# Swaps in a minibinder against 4a-hydroxytetrahydrobiopterin dehydratase

The binder covers a helix, a neighbouring strand and nearby loops on 4a-hydroxytetrahydrobiopterin dehydratase from Methanomicrobiales. All structures and outcomes here are computed predictions, with nothing measured in a lab.

Target: MFPGSRGGTGAEKNLFYPPRERDQAMDLSSEPISPDVADTAPLTRREIADLLPEIPGWSLEDGRLVAQFACKEFCDAVAFFQEIARFSARESHHPDISIHKGRIVDVAWYTYAIGGLSRNDFIMAARLSEWLRCRQGGAL

Starting binder: GSSLKAKATLRIRKTDDGYELTAINAGELIRAVVDRFAENPEPFDGFPIVYTPEEFAEAAEEAEAAQ

Below, residues numbered up to 67 belong to the binder, and higher numbers to the target. Each mutant is made from, and compared with, the current lead, initially the starting binder.

## p.Tyr19Trp

Q: What does a larger aromatic ring do on the binder's second strand?

A: It is predicted to strengthen binding, and this mutant becomes the current lead. Like tyrosine, Trp19 rests on the target's Phe74, but it adds backbone hydrogen bonds with Lys101 and Gly102. Glu20 gains hydrogen bonds to His100 and the Lys101 backbone. The broader ring may help seat the strand.

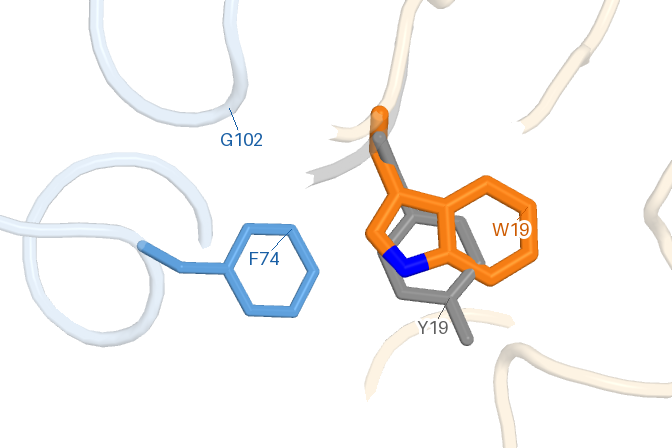
Close-up of p.Tyr19Trp by Phe74 and Gly102, with the old side chain gray, the new one orange and target residues blue. Throughout, dashed lines are the polar contacts of just the one model drawn; the description keeps to bonds found in a majority of the models.

## p.Leu21Arg + p.Val34Ser

Q: What if a strand leucine and a helix valine both turn polar?

A: The pair is predicted to weaken binding greatly, leaving no reliable placement. Leu21 lies against the target's Phe81 and Ile99, and Val34 against Phe81 and Gln82. Polar groups probably suit this oily patch poorly, though either swap could be responsible.

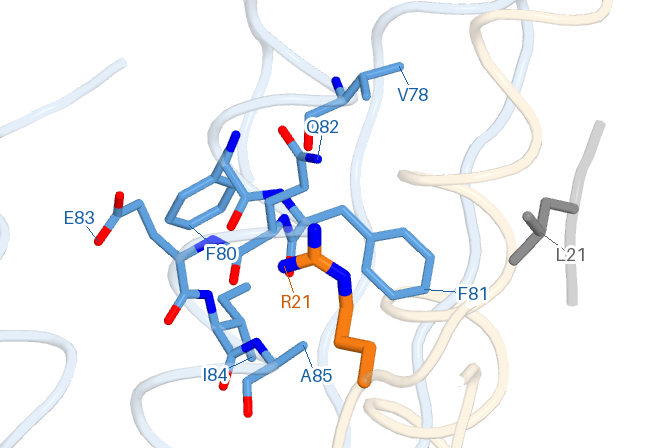
The p.Leu21Arg swap, laid onto the earlier pose, near Phe81, Gln82 and Ala85.

## p.Glu20Asp + p.Ala38Glu

Q: How does a shorter strand acid fare alongside a new helix acid?

A: Together they are predicted to diminish binding sharply, and the pose becomes uncertain. Aspartate may fall short of Glu20's partners, His100 and Lys101. Alternatively, glutamate may crowd the spot where Ala38 grazes the target's Val78 and Gln82.

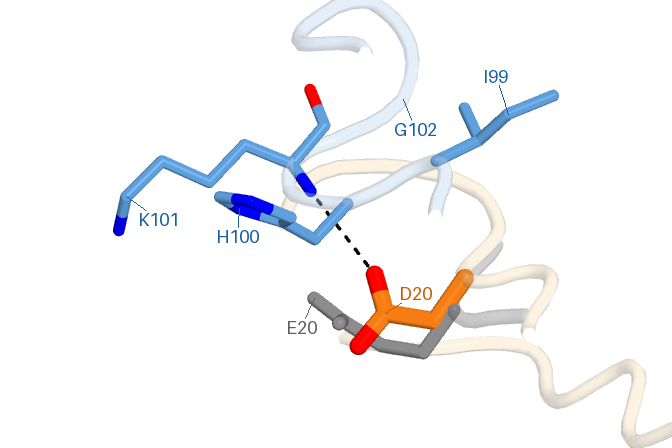
The p.Glu20Asp swap beside His100 and Lys101.

## p.Ser3Phe

Q: What does an aromatic ring do in the binder's opening loop?

A: Predicted binding stays about the same, so the current lead stands. Neither residue touches the target steadily, and Arg31's lost contact with Ala85 has no evident cost.

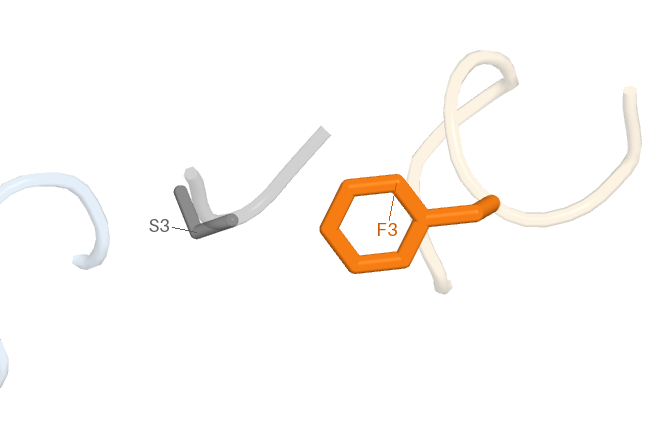
The p.Ser3Phe swap, with the old binder laid onto the new pose and no target residue near enough to draw.

## p.Ala38Asp

Q: What happens with an acid at helix position 38 alone?

A: This swap is predicted to weaken binding severely, with no dependable pose. Ala38 only brushes the target's Val78 and Gln82, but a carboxylate there may be cut off from water. Aspartate also favors helices less than alanine does.

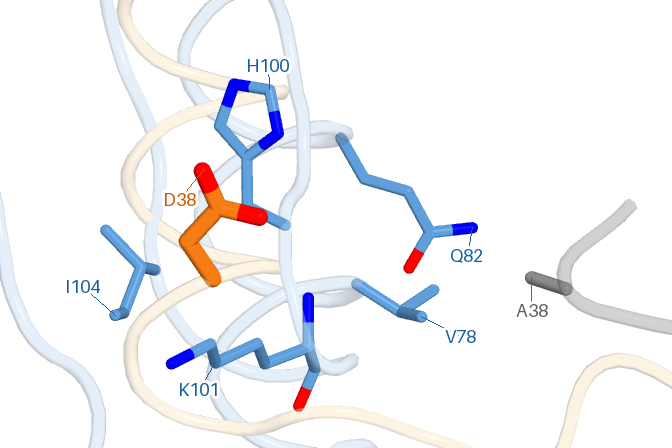
The p.Ala38Asp swap, laid onto the earlier pose, near Val78 and Gln82.

## p.Leu21Asn

Q: Can a similarly sized amide stand in for the strand leucine?

A: Asparagine is predicted to diminish binding drastically, and the binder finds no clear position. Its backbone could in principle still pair with the target's Ile99, so the likelier loss is nonpolar packing on Phe81 and Ile99.

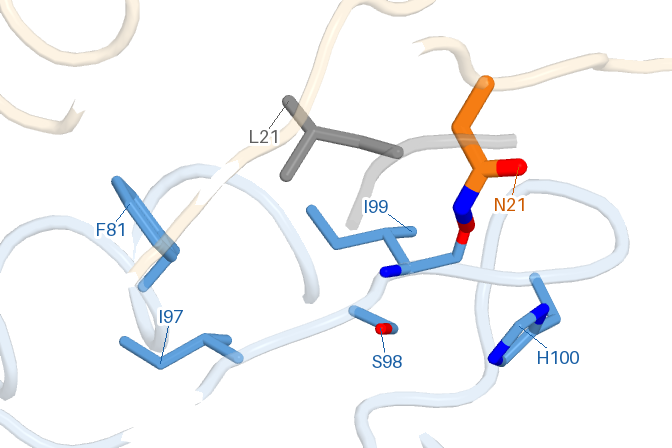
The p.Leu21Asn swap beside Phe81 and Ile99.

## p.Asn25Glu

Q: What does a negative charge do in the loop after the second strand?

A: It is predicted to leave binding essentially unchanged and is not kept. Glu25 preserves both the packing on the target's Tyr112 and the hydrogen bond to Asp96, which comes from the binder's backbone.

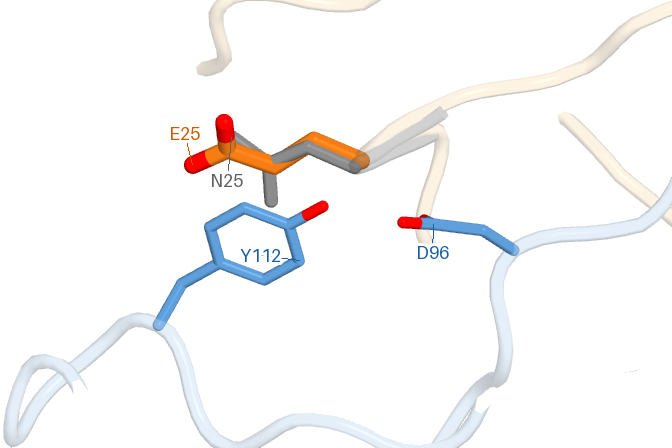
The p.Asn25Glu swap beside Asp96 and Tyr112.

## p.Leu21Ala

Q: What if position 21 stays nonpolar but shrinks?

A: The smaller residue is predicted to weaken binding greatly, with no trustworthy pose. A methyl group probably cannot fill the space by the target's Phe81 and Ile99. With the asparagine result, this suggests that both bulk and hydrophobicity matter.

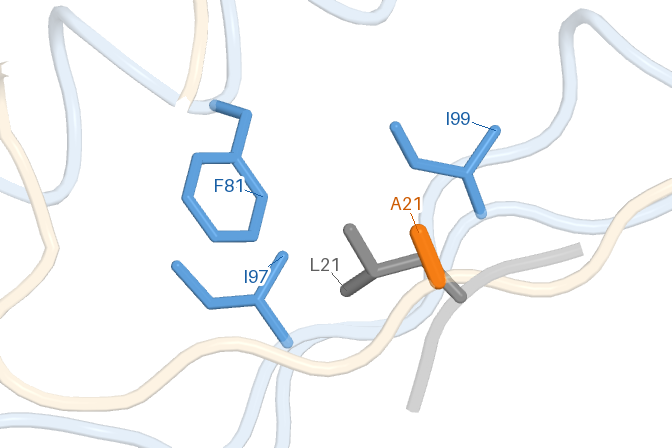
The p.Leu21Ala swap beside Phe81, Ile97 and Ile99.

## p.Asn25Lys + p.Gly27Arg

Q: How do two positive charges fare where the loop meets the first helix?

A: They are predicted to diminish binding steeply, leaving the placement unresolved. In the current lead, the Asn25 and Gly27 backbones hydrogen-bond to the target's Asp96 and His94, respectively. Arginine may not fit where glycine comes so close, but lysine could also contribute.

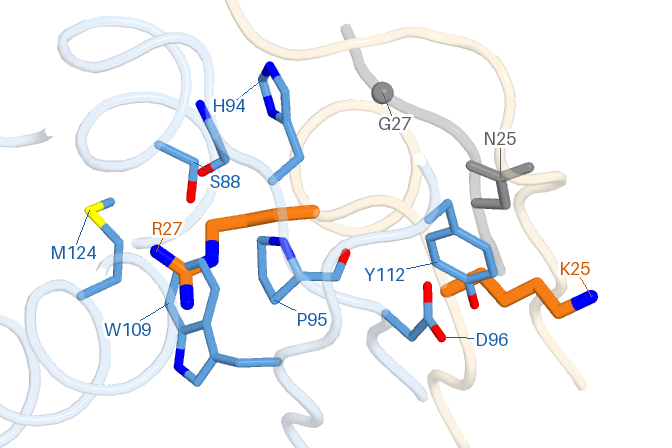
The p.Asn25Lys and p.Gly27Arg swaps, laid onto the earlier pose, near His94, Asp96 and Tyr112.

## p.Asn25Leu + p.Phe37Tyr

Q: What follows from a nonpolar loop residue plus a hydroxyl on the helix's phenylalanine?

A: The combination is predicted to weaken binding severely, and no convincing pose emerges. Asn25 touches the target's Tyr112, while Phe37 leans on Phe74. A hydroxyl may lack a partner in the latter, nonpolar setting, though the two effects cannot be separated.

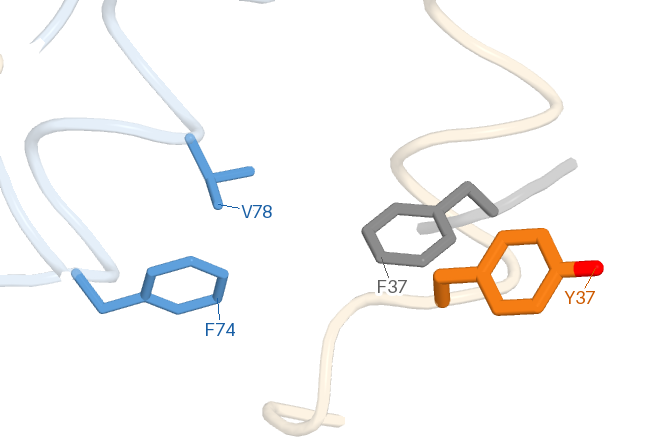
The p.Phe37Tyr swap beside Phe74 and Val78.

## p.Glu28Pro + p.Arg31Met

Q: What happens when two charges leave the binder's first helix?

A: The swaps are predicted to boost binding, making this the current lead. Arg31 touches the target's Ala85 but sits near the like-charged Arg86. Neutral Met31 covers Ala85 and Ala89, plausibly relieving repulsion. Pro28 touches His94 less than glutamate does, and Asp17 loses its packing on Lys101. Meanwhile, Gly1 gains backbone bonds with His94, Tyr110 and Tyr112. Neither swap can be credited alone.

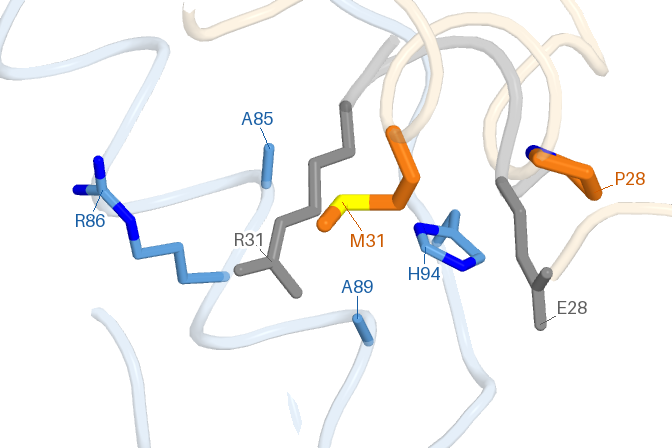
The p.Arg31Met and p.Glu28Pro swaps near Ala85, Arg86, Ala89 and His94.

## p.Gly1Leu + p.Ala23Val

Q: What does added bulk do at the amino terminus and in the second strand?

A: It is predicted to diminish binding greatly. Leu1 loses all of glycine's backbone bonds to the target, and Glu20 releases His100. Val23 keeps the backbone pairing with Ile97 and adds contact with Phe81, but the extra packing apparently does not compensate.

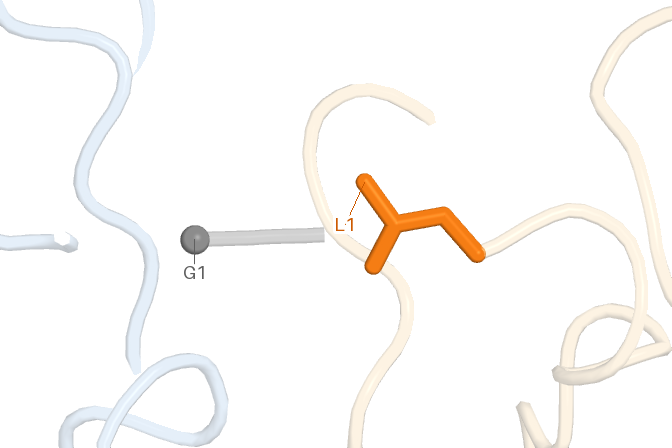
The p.Gly1Leu swap, with the old binder laid onto the new pose and no target residue near enough to draw.

## p.Asp17Asn + p.Phe37Tyr

Q: How does Tyr37 fare when paired with a neutralized loop acid?

A: This mutant is predicted to weaken binding sharply and has no reliable pose. Asp17 only skims the target's Lys101 and Gly102, whereas Phe37 now contacts Phe74 and Phe81. Suspicion falls on tyrosine, shared by two poor mutants, although it is never tested alone.

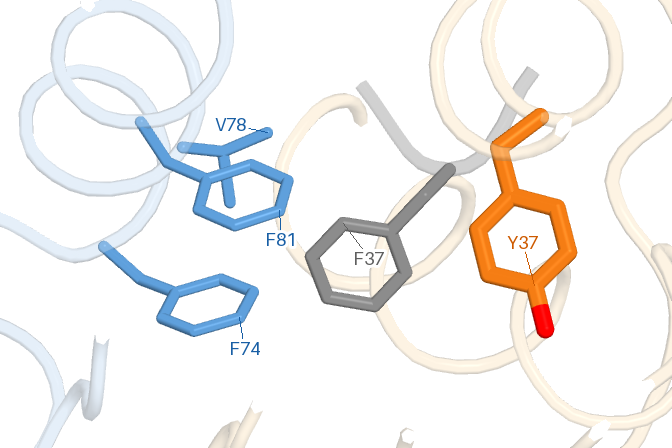
The p.Phe37Tyr swap beside Phe74, Val78 and Phe81.

## p.Gly18His

Q: What does a side chain do at the glycine just before the second strand?

A: Histidine is predicted to diminish binding heavily. It makes fuller contact with the target's Lys101 and Gly102, yet the Glu20–His100 and Gly1–His94 hydrogen bonds disappear. The loop may need glycine's backbone freedom.

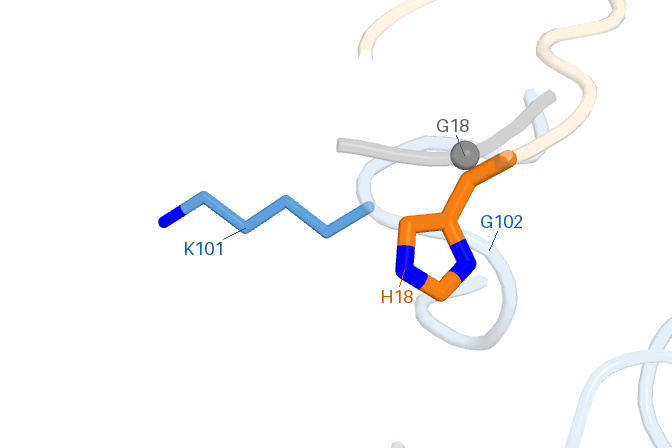
The p.Gly18His swap beside Lys101 and Gly102.

## p.Asp35Phe + p.Pro41Leu

Q: What if the helix and the loop after it become more hydrophobic?

A: These swaps are predicted to weaken binding greatly. Phe35 hardly reaches the target's Gln82, giving up aspartate's hydrogen bond there and its salt bridge with Arg86. Leu41 adds Val78 to proline's Phe74 contact, but the binder shifts and Glu20 loses its hydrogen bonds. The new packing seems a poor trade for those polar links.

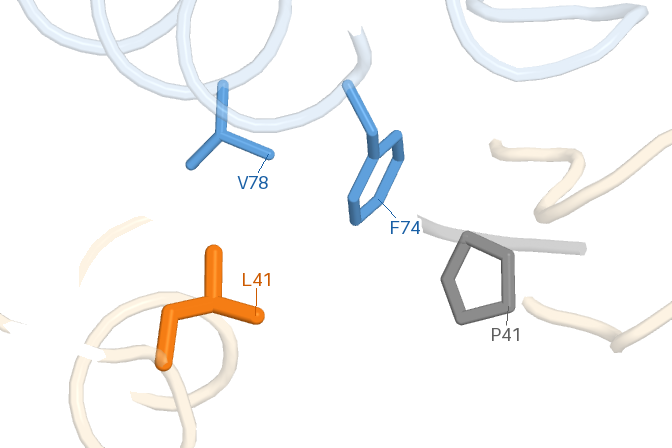
The p.Pro41Leu swap near Phe74 and Val78, with the old binder laid onto the new pose.

## p.Ser2His + p.Val34Phe

Q: How do rings fare in the opening loop and mid-helix?

A: They are predicted to diminish binding. His2, like serine, only grazes the target. Phe34 keeps Phe81 and Gln82 but trades Ala85 for Val78, while the Leu21–Phe81, Asp35–Arg86 and Gly1–Tyr112 contacts vanish. The larger residue may push its neighbours away.

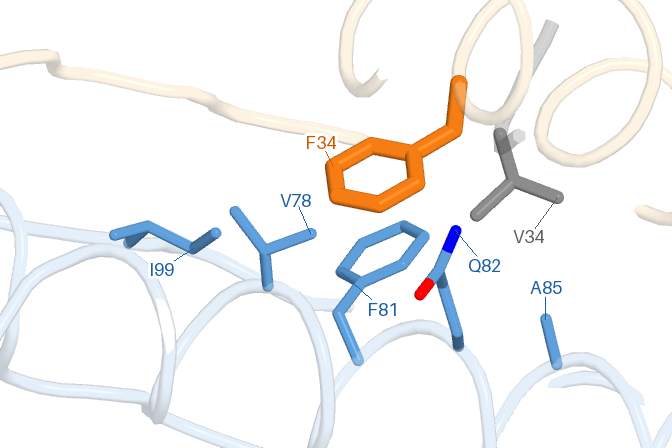
The p.Val34Phe swap near Val78, Phe81, Gln82 and Ala85.

## p.Glu20Tyr + p.Met31Arg

Q: What does a strand tyrosine do when arginine returns to the helix?

A: The pair is predicted to weaken binding drastically, with no settled pose. It removes the glutamate that bonds to the target's His100 and restores a positive charge near Arg86. Earlier leads tolerate Arg31, so repulsion alone seems an incomplete explanation.

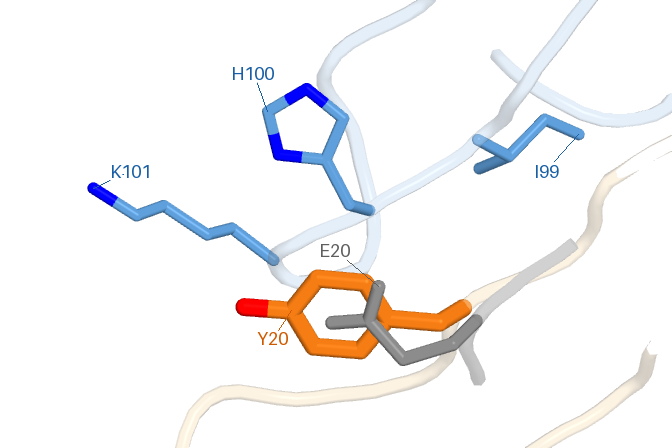
The p.Glu20Tyr swap beside Ile99, His100 and Lys101.

## p.Ala6Pro + p.Glu20Tyr

Q: What does that tyrosine do alongside a proline in the opening loop?

A: This pair is predicted to strengthen binding greatly and becomes the current lead. Pro6 rests on the target's Tyr112, where alanine has no steady contact. Tyr20 replaces glutamate's hydrogen bonds with packing on His100 and Lys101. Gly1's backbone bonds go, but Trp19 regains one with Lys101, Ile30 reaches Ile97 and Val33 reaches Phe81. Tyr20's value apparently depends on its companions, and neither swap is tested alone.

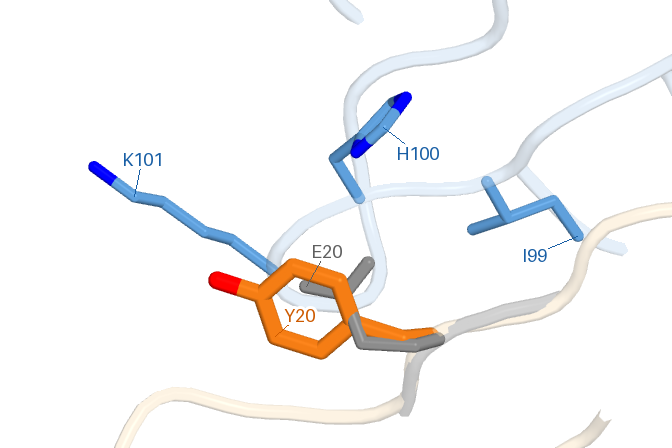
Close-up of p.Glu20Tyr with Ile99, His100 and Lys101.

## What this target wants

The best design carries p.Ala6Pro + p.Tyr19Trp + p.Glu20Tyr + p.Glu28Pro + p.Arg31Met. Its interface is confidently modelled, and it is predicted to bind far more strongly than the starting binder.

Final binder: GSSLKPKATLRIRKTDDGWYLTAINAGPLIMAVVDRFAENPEPFDGFPIVYTPEEFAEAAEEAEAAQ

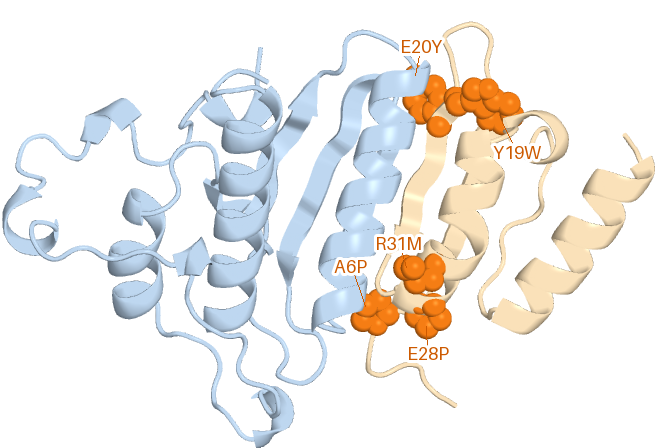
The final complex, with the target pale blue, the binder pale orange and the changed side chains as orange spheres.

The predictions favor a binder strand whose positions 19, 21 and 23 pair through the backbone with the target's Gly102, Lys101, Ile99 and Ile97. It carries tryptophan at 19 against Phe74 and a full-sized hydrophobic leucine at 21 against Phe81 and Ile99. Position 25 accepts asparagine or glutamate.

On the binder's helix, they favor nonpolar Ile30, Val33, Val34 and Phe37 around the target's Phe81, a small Ala38, and Asp35 bonding to Gln82. Met31 with Pro28, and Tyr20 with Pro6, are supported only as pairs.

They disfavor small or polar residues at 21, aspartate at 38 and histidine at 18. On the less certain evidence of paired swaps, they also argue against tyrosine at 37 and added bulk at 27, 34 or 35.